The target is an RGS domain-containing protein from Rhizophagus clarus.

Target sequence: MTSSSSVSFPVLVEVVQKYNTEGLIKFLRNEETLKEIHFNKTFFKRLYDEEIMGHLFLKLTRQEFREFRMKIRPALELEEFVENLSMYNNYEQVFLH

Starting nanobody, numbered sequentially along the chain: QVQLQESGGGLVQAGGSLRLSCAASGSIFSFDVMGWYRQAPGKEREFVAAIGGGDVTVYADSVKGRFTISRDNAKNTVYLQMNSLKPEDTAVYYCAVIKVGRRIKTYWGQGTQVTVSS

Structure prediction before any mutation:
């Protein structure tokens, strides 16, 4: 028996994918679980300079975050956050069937 | 903690309009994603519409062009304007706040009934 939600993408991911760079930055600044990362001005400047928008941001990994001069622990935490956003529905649906 | 209170449901004839409201209280940020889901009898809860920061909106295909979501950040209130209603829109409509954390967490209201008669 197949669930009607088995092929759905999370609504949150769809919203984030539509953010422009300014919206993405506001989202990151207000995300409660990321408050301890303490994003610096250099990171946000890189997002602006590279015109990183929501759909591209969700494809970045720790390597790109390190190139934006994040330290190792913050970069890993941000990668995990992005992975939870991007893979949550697919991972949960695929592996829990 | 987040508490949600829906209002504005009711009975309406096909082709008519309703406006749902959802007031949120508790730990709510203006950038949290708020939205509406619905559940018809015997069916699973399905997505209707959501609004995020910067007034980014997402709609289910079945309501696109007929429903409009909006929010008033000063009141922490989200609205769903439902036009050109069809009997297929009959359901309990639930307000939701979606927060990102280590796991996605969705807070739900109690629901408001919308009934569209033919």
């Amino acid at each position: 028996m197949t669930s009607s939600s088995s092929v759905s993408f999370p609504v949150l991911v769809e919203v984030v994918q539509k953010y422009n760079t300014e919206g993405l930055i506001k989202f990151l600044r207000n995300e409660e679980t990321l408050k301890e990362i303490h994003f610096n001005k250099t990171f946000f400047k890189r997002l602006y300079d590279e015109e990183i928008m929501g759909h591209l941001f969700l494809k970045l990994t720790r390597q790109e975050f390190r190139e934006f001069r994040m330290k190792i622990r913050p970069a890993l935490e941000l990668e995990e956050f992005v992975e939870n956003l991007s893979m949550y529905n697919n991972y949960e649906q695929v592996f829990l069937h | 903690q987040v508490q949600l209170q829906e209002s504005g449901g009711g009975l309406v004839q096909a082709g008519g309009s309703l406006r749902l409201s959802c007031a949120a209280s508790g730990s709510i940020f203006s950038f949290d994603v708020m939205g509406w889901y619905r559940q018809a009898p015997g069916k699973e809860r399905e997505f209707v519409a959501a609004i995020g920061g910067g007034d980014v909106t997402v709609y289910a295909d079945s309501v696109k062009g007929r429903f409009t979501i909006s929010r008033d950040n000063a009141k922490n209130t989200v609205y769903l304007q439902m036009n050109s209603l069809k009997p297929e829109d009959t359901a309990v409509y639930y307000c939701a706040v979606i927060k990102v954390g280590r796991r996605i967490k969705t807070y739900w209201g109690q629901g408001t009934q919308v009934t569209v008669s033919s």

All structures and outcomes here are computed rather than measured, with each effect judged by comparing predicted interfaces.

## Step 1: Position 53

What happens when G53L gives a CDR2 glycine a side chain? The design ranks far higher and becomes the current lead. Leu53 keeps the backbone hydrogen bond to target Tyr19 and adds packing on target Asn30. The pose also shifts, bringing binder Asp32 against the target's Phe27, into a hydrogen bond with its Asn30 and near its like-charged Glu31. The gain may reflect this repositioning as well as the added packing.

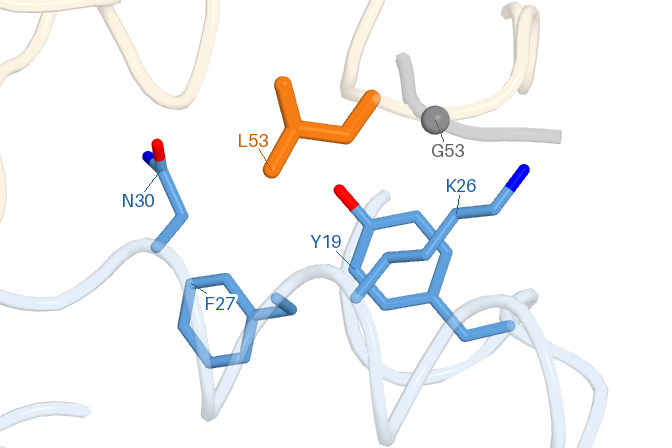
G53L near target Tyr19, Lys26, Phe27 and Asn30, with the old side chain gray, the new one orange and target residues blue. In every panel, a dashed line is a polar contact in that particular model; only those that persist from model to model count as bonds in the text.

## Step 2: Position 100

How does V100F fare in CDR3? It ranks far lower and is dropped. Val100 sits against the target's Leu12, Glu31, Phe81 and Leu85, but with phenylalanine the model finds no reliable pose. A ring seems chemically suited to these mostly nonpolar neighbors, so the contacts leave the result unexplained.

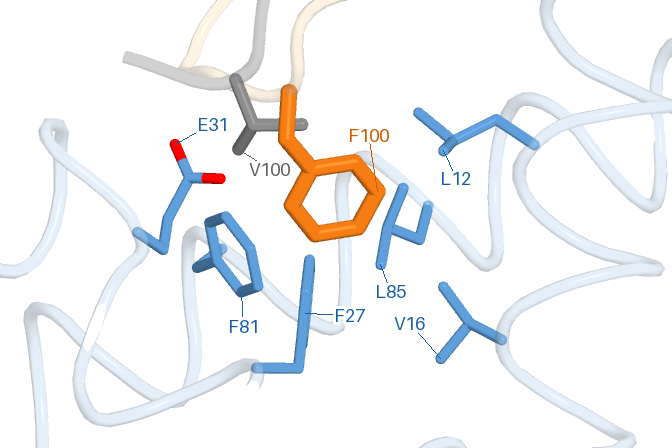
V100F near target Leu12, Phe27, Phe81 and Leu85.

## Step 3: Position 100 again

What about tyrosine, through V100Y? This too ranks far below the current lead, with no dependable placement. Its hydroxyl could be costly to bury beside target Leu12 and Phe81, but that cannot explain the matching result with phenylalanine.

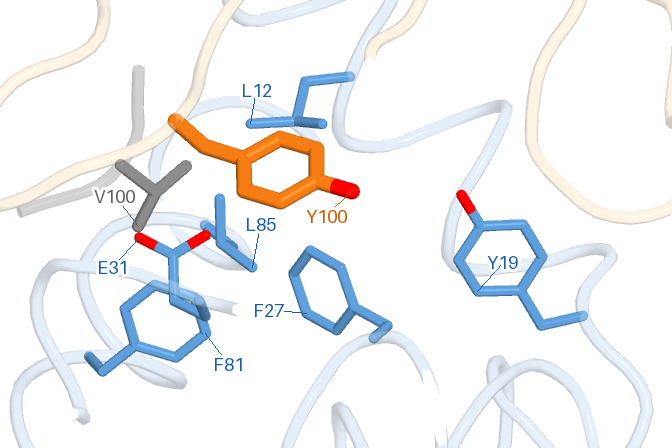
V100Y near target Leu12, Glu31, Phe81 and Leu85.

## Step 4: Positions 53 and 105

What follows from pairing L53G with K105P in CDR3? The pair ranks far lower, and its pose is uncertain. Glycine gives up the leucine that packs on target Asn30. Lys105 only grazes target Tyr88, but proline restricts the backbone and removes a hydrogen bond donor. Either substitution could be responsible.

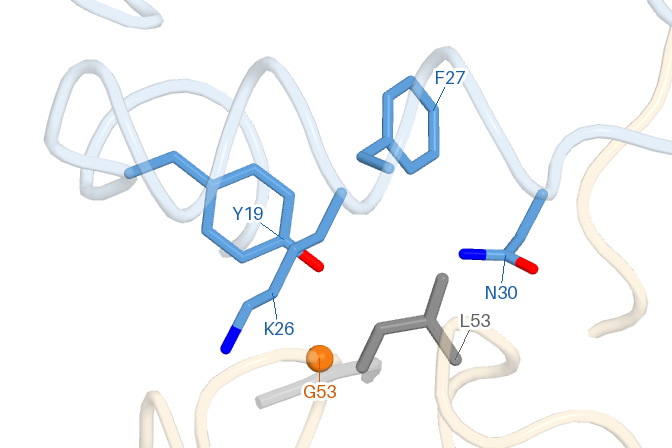
L53G near target Tyr19, Lys26, Phe27 and Asn30.

## Step 5: Position 33

How does V33T play out in CDR1? It ranks lower, so valine stays. Val33 rests on Leu12 and Val15 of a target helix, whereas threonine only brushes these and Val11. The two side chains have similar shapes, which suggests that a hydroxyl suits this nonpolar patch less well than a methyl.

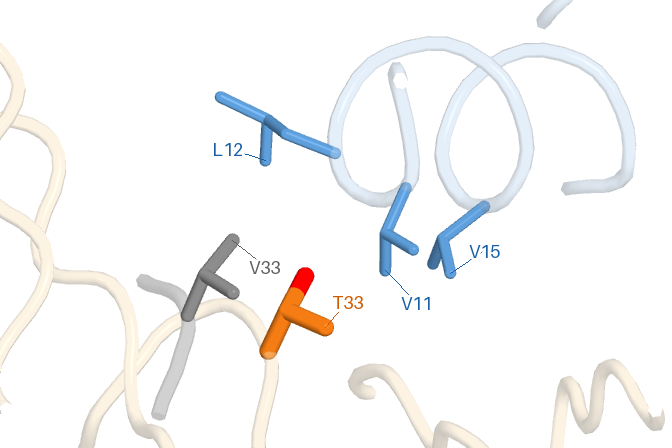
V33T near target Val11, Leu12 and Val15.

## Step 6: Positions 31 and 57

What do F31N in CDR1 and T57E in CDR2 do together? They rank higher, and both enter the current lead. Phe31 has no consistent contact, while Asn31 packs on target Phe27 and Asn30 and hydrogen bonds to the Phe27 backbone. Where Thr57 skims target Lys18, Glu57 binds it through a backbone hydrogen bond.

Binder Asp32 loses its contacts, including the unfavorable approach to target Glu31. Binder Ser30 and Tyr37 gain hydrogen bonds to target Asn30 and Asn90 respectively, and binder Phe47 meets target Phe9. The credit cannot be divided between the substitutions.

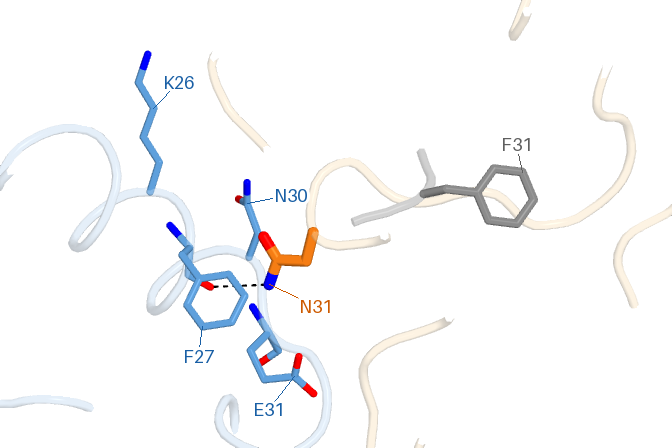
F31N near target Phe27, Asn30 and Glu31, with the old binder laid onto the new pose.

## Step 7: Position 33 again

What does one more carbon do in V33I? The design ranks far lower. Isoleucine still touches target Leu12 and Val15, but binder Phe47 and Val58 lose target Phe9, and binder Ile98 loses target Leu12. The extra bulk probably keeps the surrounding surfaces from closing together.

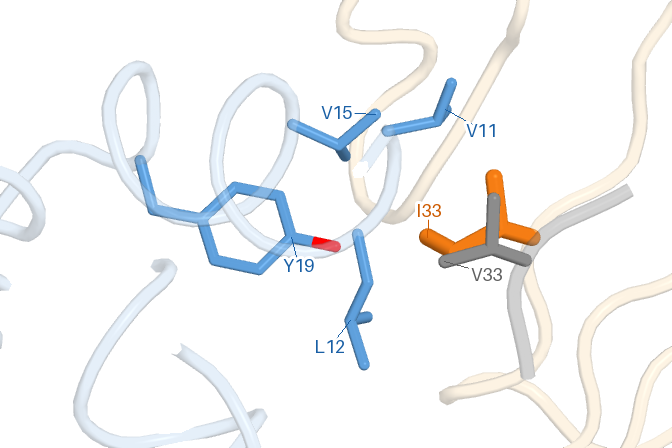
V33I near target Val11, Leu12 and Val15.

## Step 8: A charge at 53

How does L53R compare? It ranks far lower and yields no trustworthy pose. In the current lead, Leu53 lies against target Tyr19, Lys26 and Phe27. Arginine would put a long, positive side chain beside that lysine, plausibly a poor exchange for compact nonpolar packing.

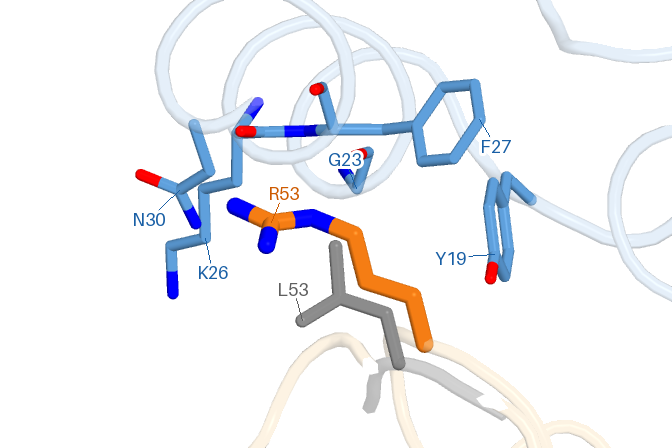
L53R near target Tyr19, Lys26 and Phe27, with the variant laid onto the earlier design's pose.

## Step 9: Position 106

What does T106Y bring to CDR3? It ranks higher and is carried forward. Thr106 hydrogen bonds to target Tyr88 and Asn90. Tyr106 instead packs on target Val7 and Tyr91 and pairs its backbone with target Glu92 and Val94, as neighboring strands do in a sheet.

Binder Val2 and Leu4 now reach target Leu96, and binder Val100 meets target Glu31. The new strand pairing seems to outweigh the binder's lost contacts with target Asn84, Tyr88 and Asn90.

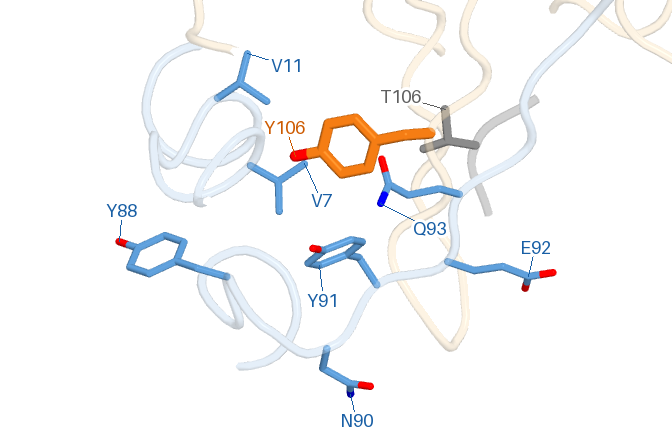
T106Y near target Val7, Tyr88, Asn90, Tyr91 and Glu92.

## Step 10: Position 31

Does lengthening the amide with N31Q matter? The ranking is about level, and Asn31 stays. Glutamine keeps the packing on target Phe27 and Asn30, while trading hydrogen bonds with Glu31 and the Phe27 backbone for one with the Asn30 backbone. Either amide apparently finds a partner here.

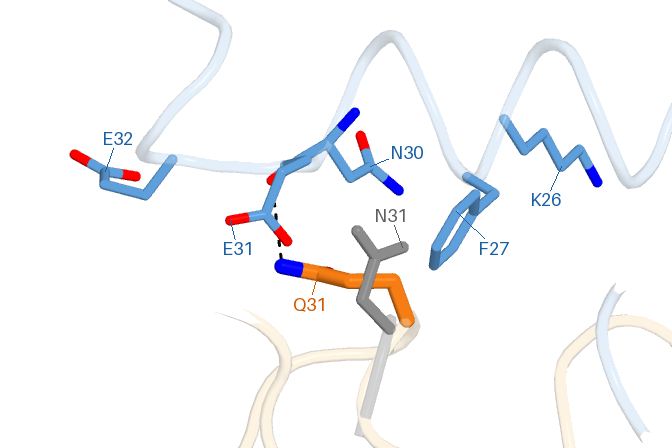
N31Q near target Phe27, Asn30 and Glu31.

## Step 11: Position 101

What comes of G101L in CDR3? It ranks below the current lead. Gly101 makes a backbone hydrogen bond to target Asn84, whereas leucine makes only glancing contact with that residue and Thr33. Binder Val100 also loses target Phe27, so glycine may permit a loop shape that seats its neighbor.

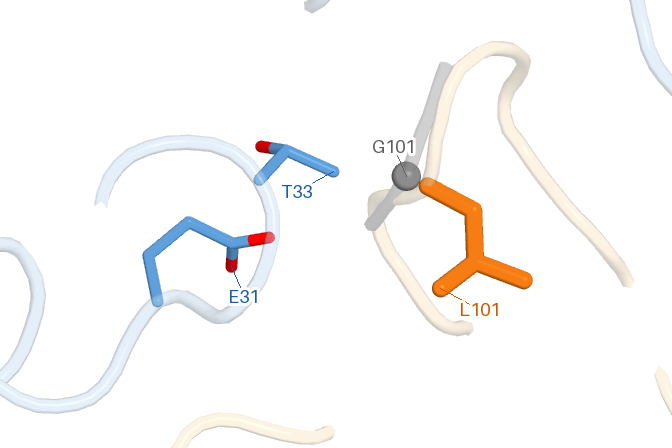
G101L near target Glu31 and Thr33.

## Step 12: Back to 100

How does V100F fare in the lead as it now stands? This time it ranks higher and is kept. Phe100 retains target Leu12, Phe27, Phe81 and Leu85, and exchanges Glu31 for Val16, making its contacts wholly nonpolar. Binder Arg102 gains a backbone hydrogen bond to target Asn90, while binder Leu53 loses its bond to target Tyr19.

Since step 2, the lead has acquired F31N, T57E and T106Y. These may position the loop so that the ring fits: a substitution's effect depends on the design around it.

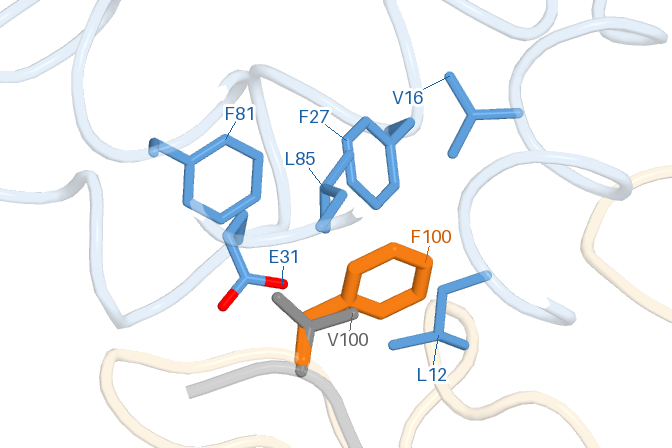
V100F near target Leu12, Val16, Phe27, Phe81 and Leu85.

## Step 13: An amide at 33

Where does V33N land? It ranks far lower, without a convincing pose. Target Leu12 and Val15 offer an amide no side-chain hydrogen bond partners, which fits the earlier drop with threonine.

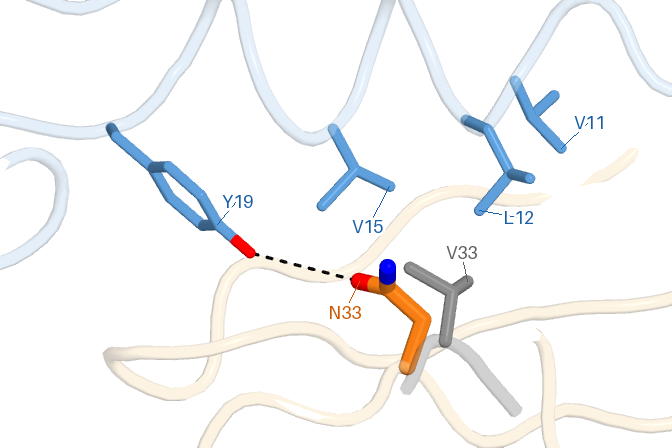
V33N near target Val11, Leu12 and Val15.

## Step 14: Back to 106

What changes when Y106V removes the ring? The design ranks about the same, and Tyr106 is retained. Valine preserves the packing on target Tyr91 and the backbone pairing with Glu92 and Val94. It gives up target Val7 and Gln93, though binder Arg45 picks up Val7, and binder Arg103 loses its bond to the target Tyr91 backbone. Strand pairing with some nonpolar packing appears to matter more than the ring.

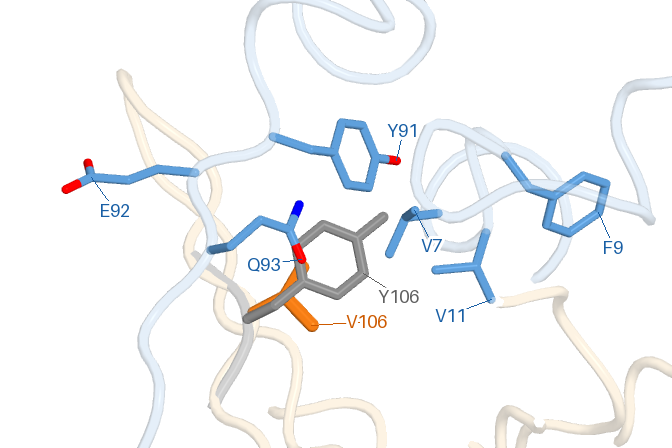
Y106V near target Val7, Tyr91, Glu92 and Gln93.

## Step 15: Position 107

What is the effect of Y107D in CDR3? The variant ranks far lower. Tyr107 covers target Val94 and Leu96, while aspartate holds no lasting contact. The pose moves, binder Val2 and Leu4 leave target Leu96, and binder Phe47 leaves target Phe9. A short, charged side chain probably cannot hold this nonpolar cluster together.

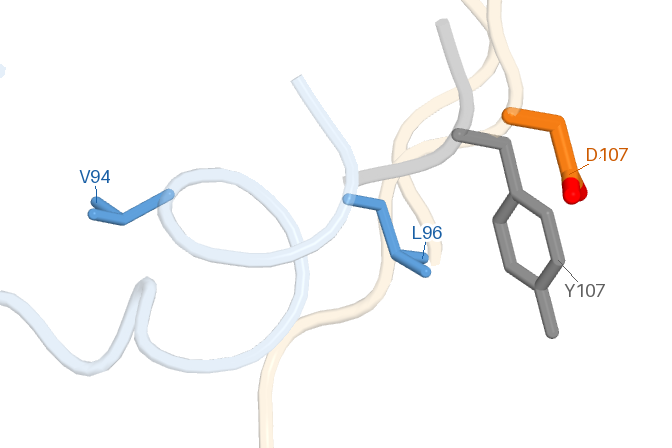
Y107D near target Val94 and Leu96.

## Step 16: Positions 33 and 105

How do V33D and K105H perform together? They rank far lower, and the model cannot settle on a pose. Aspartate would place a charge against target Leu12 and Val15. Histidine replaces a lysine that now packs on target Glu92 and Val94 and forms a salt bridge with Glu92. Both could hurt, and their effects cannot be separated.

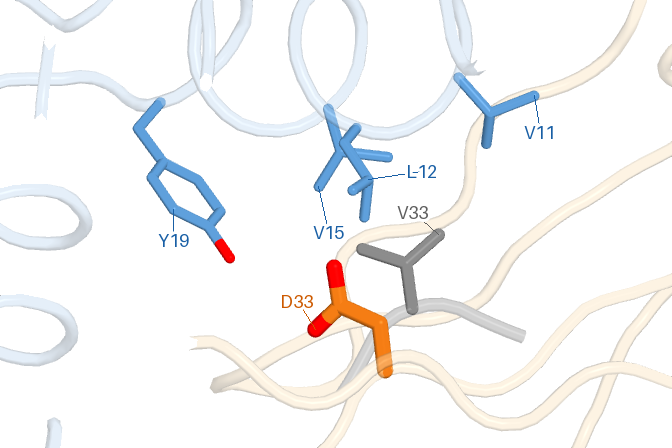
V33D near target Val11, Leu12 and Val15.

## Step 17: Leucine at 31

What does N31L do? It ranks far below the current lead. Leucine packs on target Phe27, Asn30 and Glu31 but cannot make the amide's hydrogen bonds. Binder Arg45 gains target Val7, yet binder Ser30, Phe100 and Lys105 lose their links to target Asn30, Phe81 and Glu92 respectively. Since glutamine is tolerated, side-chain hydrogen bonding seems important here.

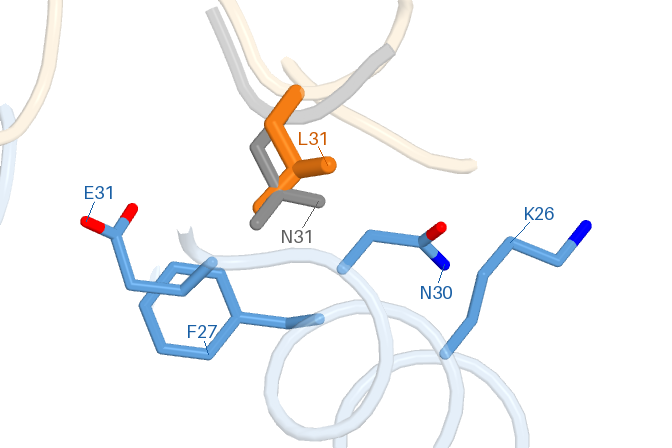
N31L near target Phe27, Asn30 and Glu31.

## Step 18: Positions 106 and 107

What results from combining Y106D with Y107G? The design ranks far lower, leaving the lead unchanged. Asp106 keeps no stable contact, ending the backbone pairing with target Glu92 and Val94. Gly107 gives up target Val94 and Leu96 and scarcely reaches Phe95. The shifted pose adds contacts at binder Leu53 and Phe100 but loses others at binder Leu4, Ser30 and Asn31. Losing the hold on the target strand is a likely cause, though neither substitution is isolated.

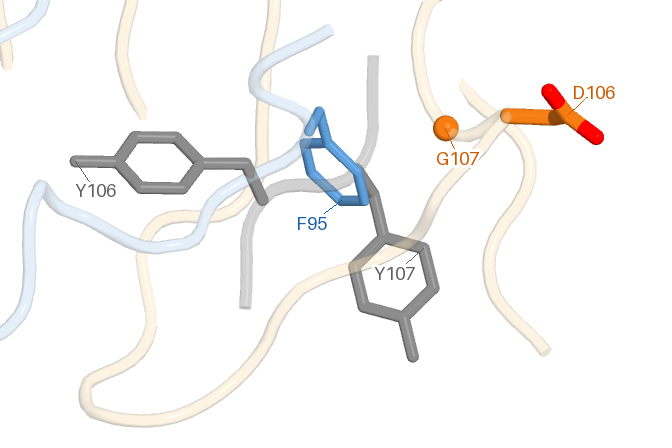
Y106D and Y107G near target Phe95, with the old binder laid onto the new pose.

## What this target wants

The best design comes from step 12 and carries F31N, G53L, T57E, V100F and T106Y. It ranks far higher than the start, with a confidently predicted interface.

Final sequence: QVQLQESGGGLVQAGGSLRLSCAASGSIFSNDVMGWYRQAPGKEREFVAAIGLGDVEVYADSVKGRFTISRDNAKNTVYLQMNSLKPEDTAVYYCAVIKFGRRIKYYWGQGTQVTVSS

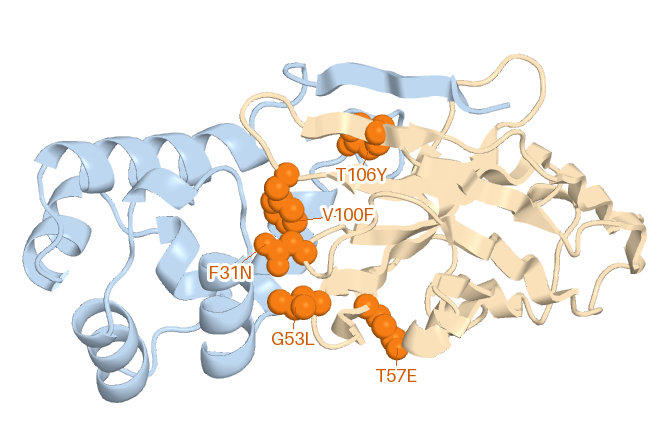
The final complex, with the target pale blue, the binder pale orange and side chains that differ from the start as orange spheres.

Against the target's helices, the predictions favor closely fitted nonpolar side chains: valine at binder position 33 on Leu12 and Val15, and leucine at 53 against Tyr19, Lys26 and Phe27. Phenylalanine at 100 suits the pocket lined by Leu12, Val16, Phe27, Phe81 and Leu85, but is favored only once the earlier substitutions are present. Position 31 prefers an amide that can hydrogen bond around target Phe27 and Asn30.

Along the target's strand, they favor backbone pairing by binder Ile104, Tyr106 and Trp108. Tyrosine or valine serves at 106, Tyr107 covers target Val94 and Leu96, and Lys105 meets target Glu92.

The predictions argue against polar or larger residues at 33, arginine at 53, leucine at 31 or in place of Gly101, and aspartate at 107.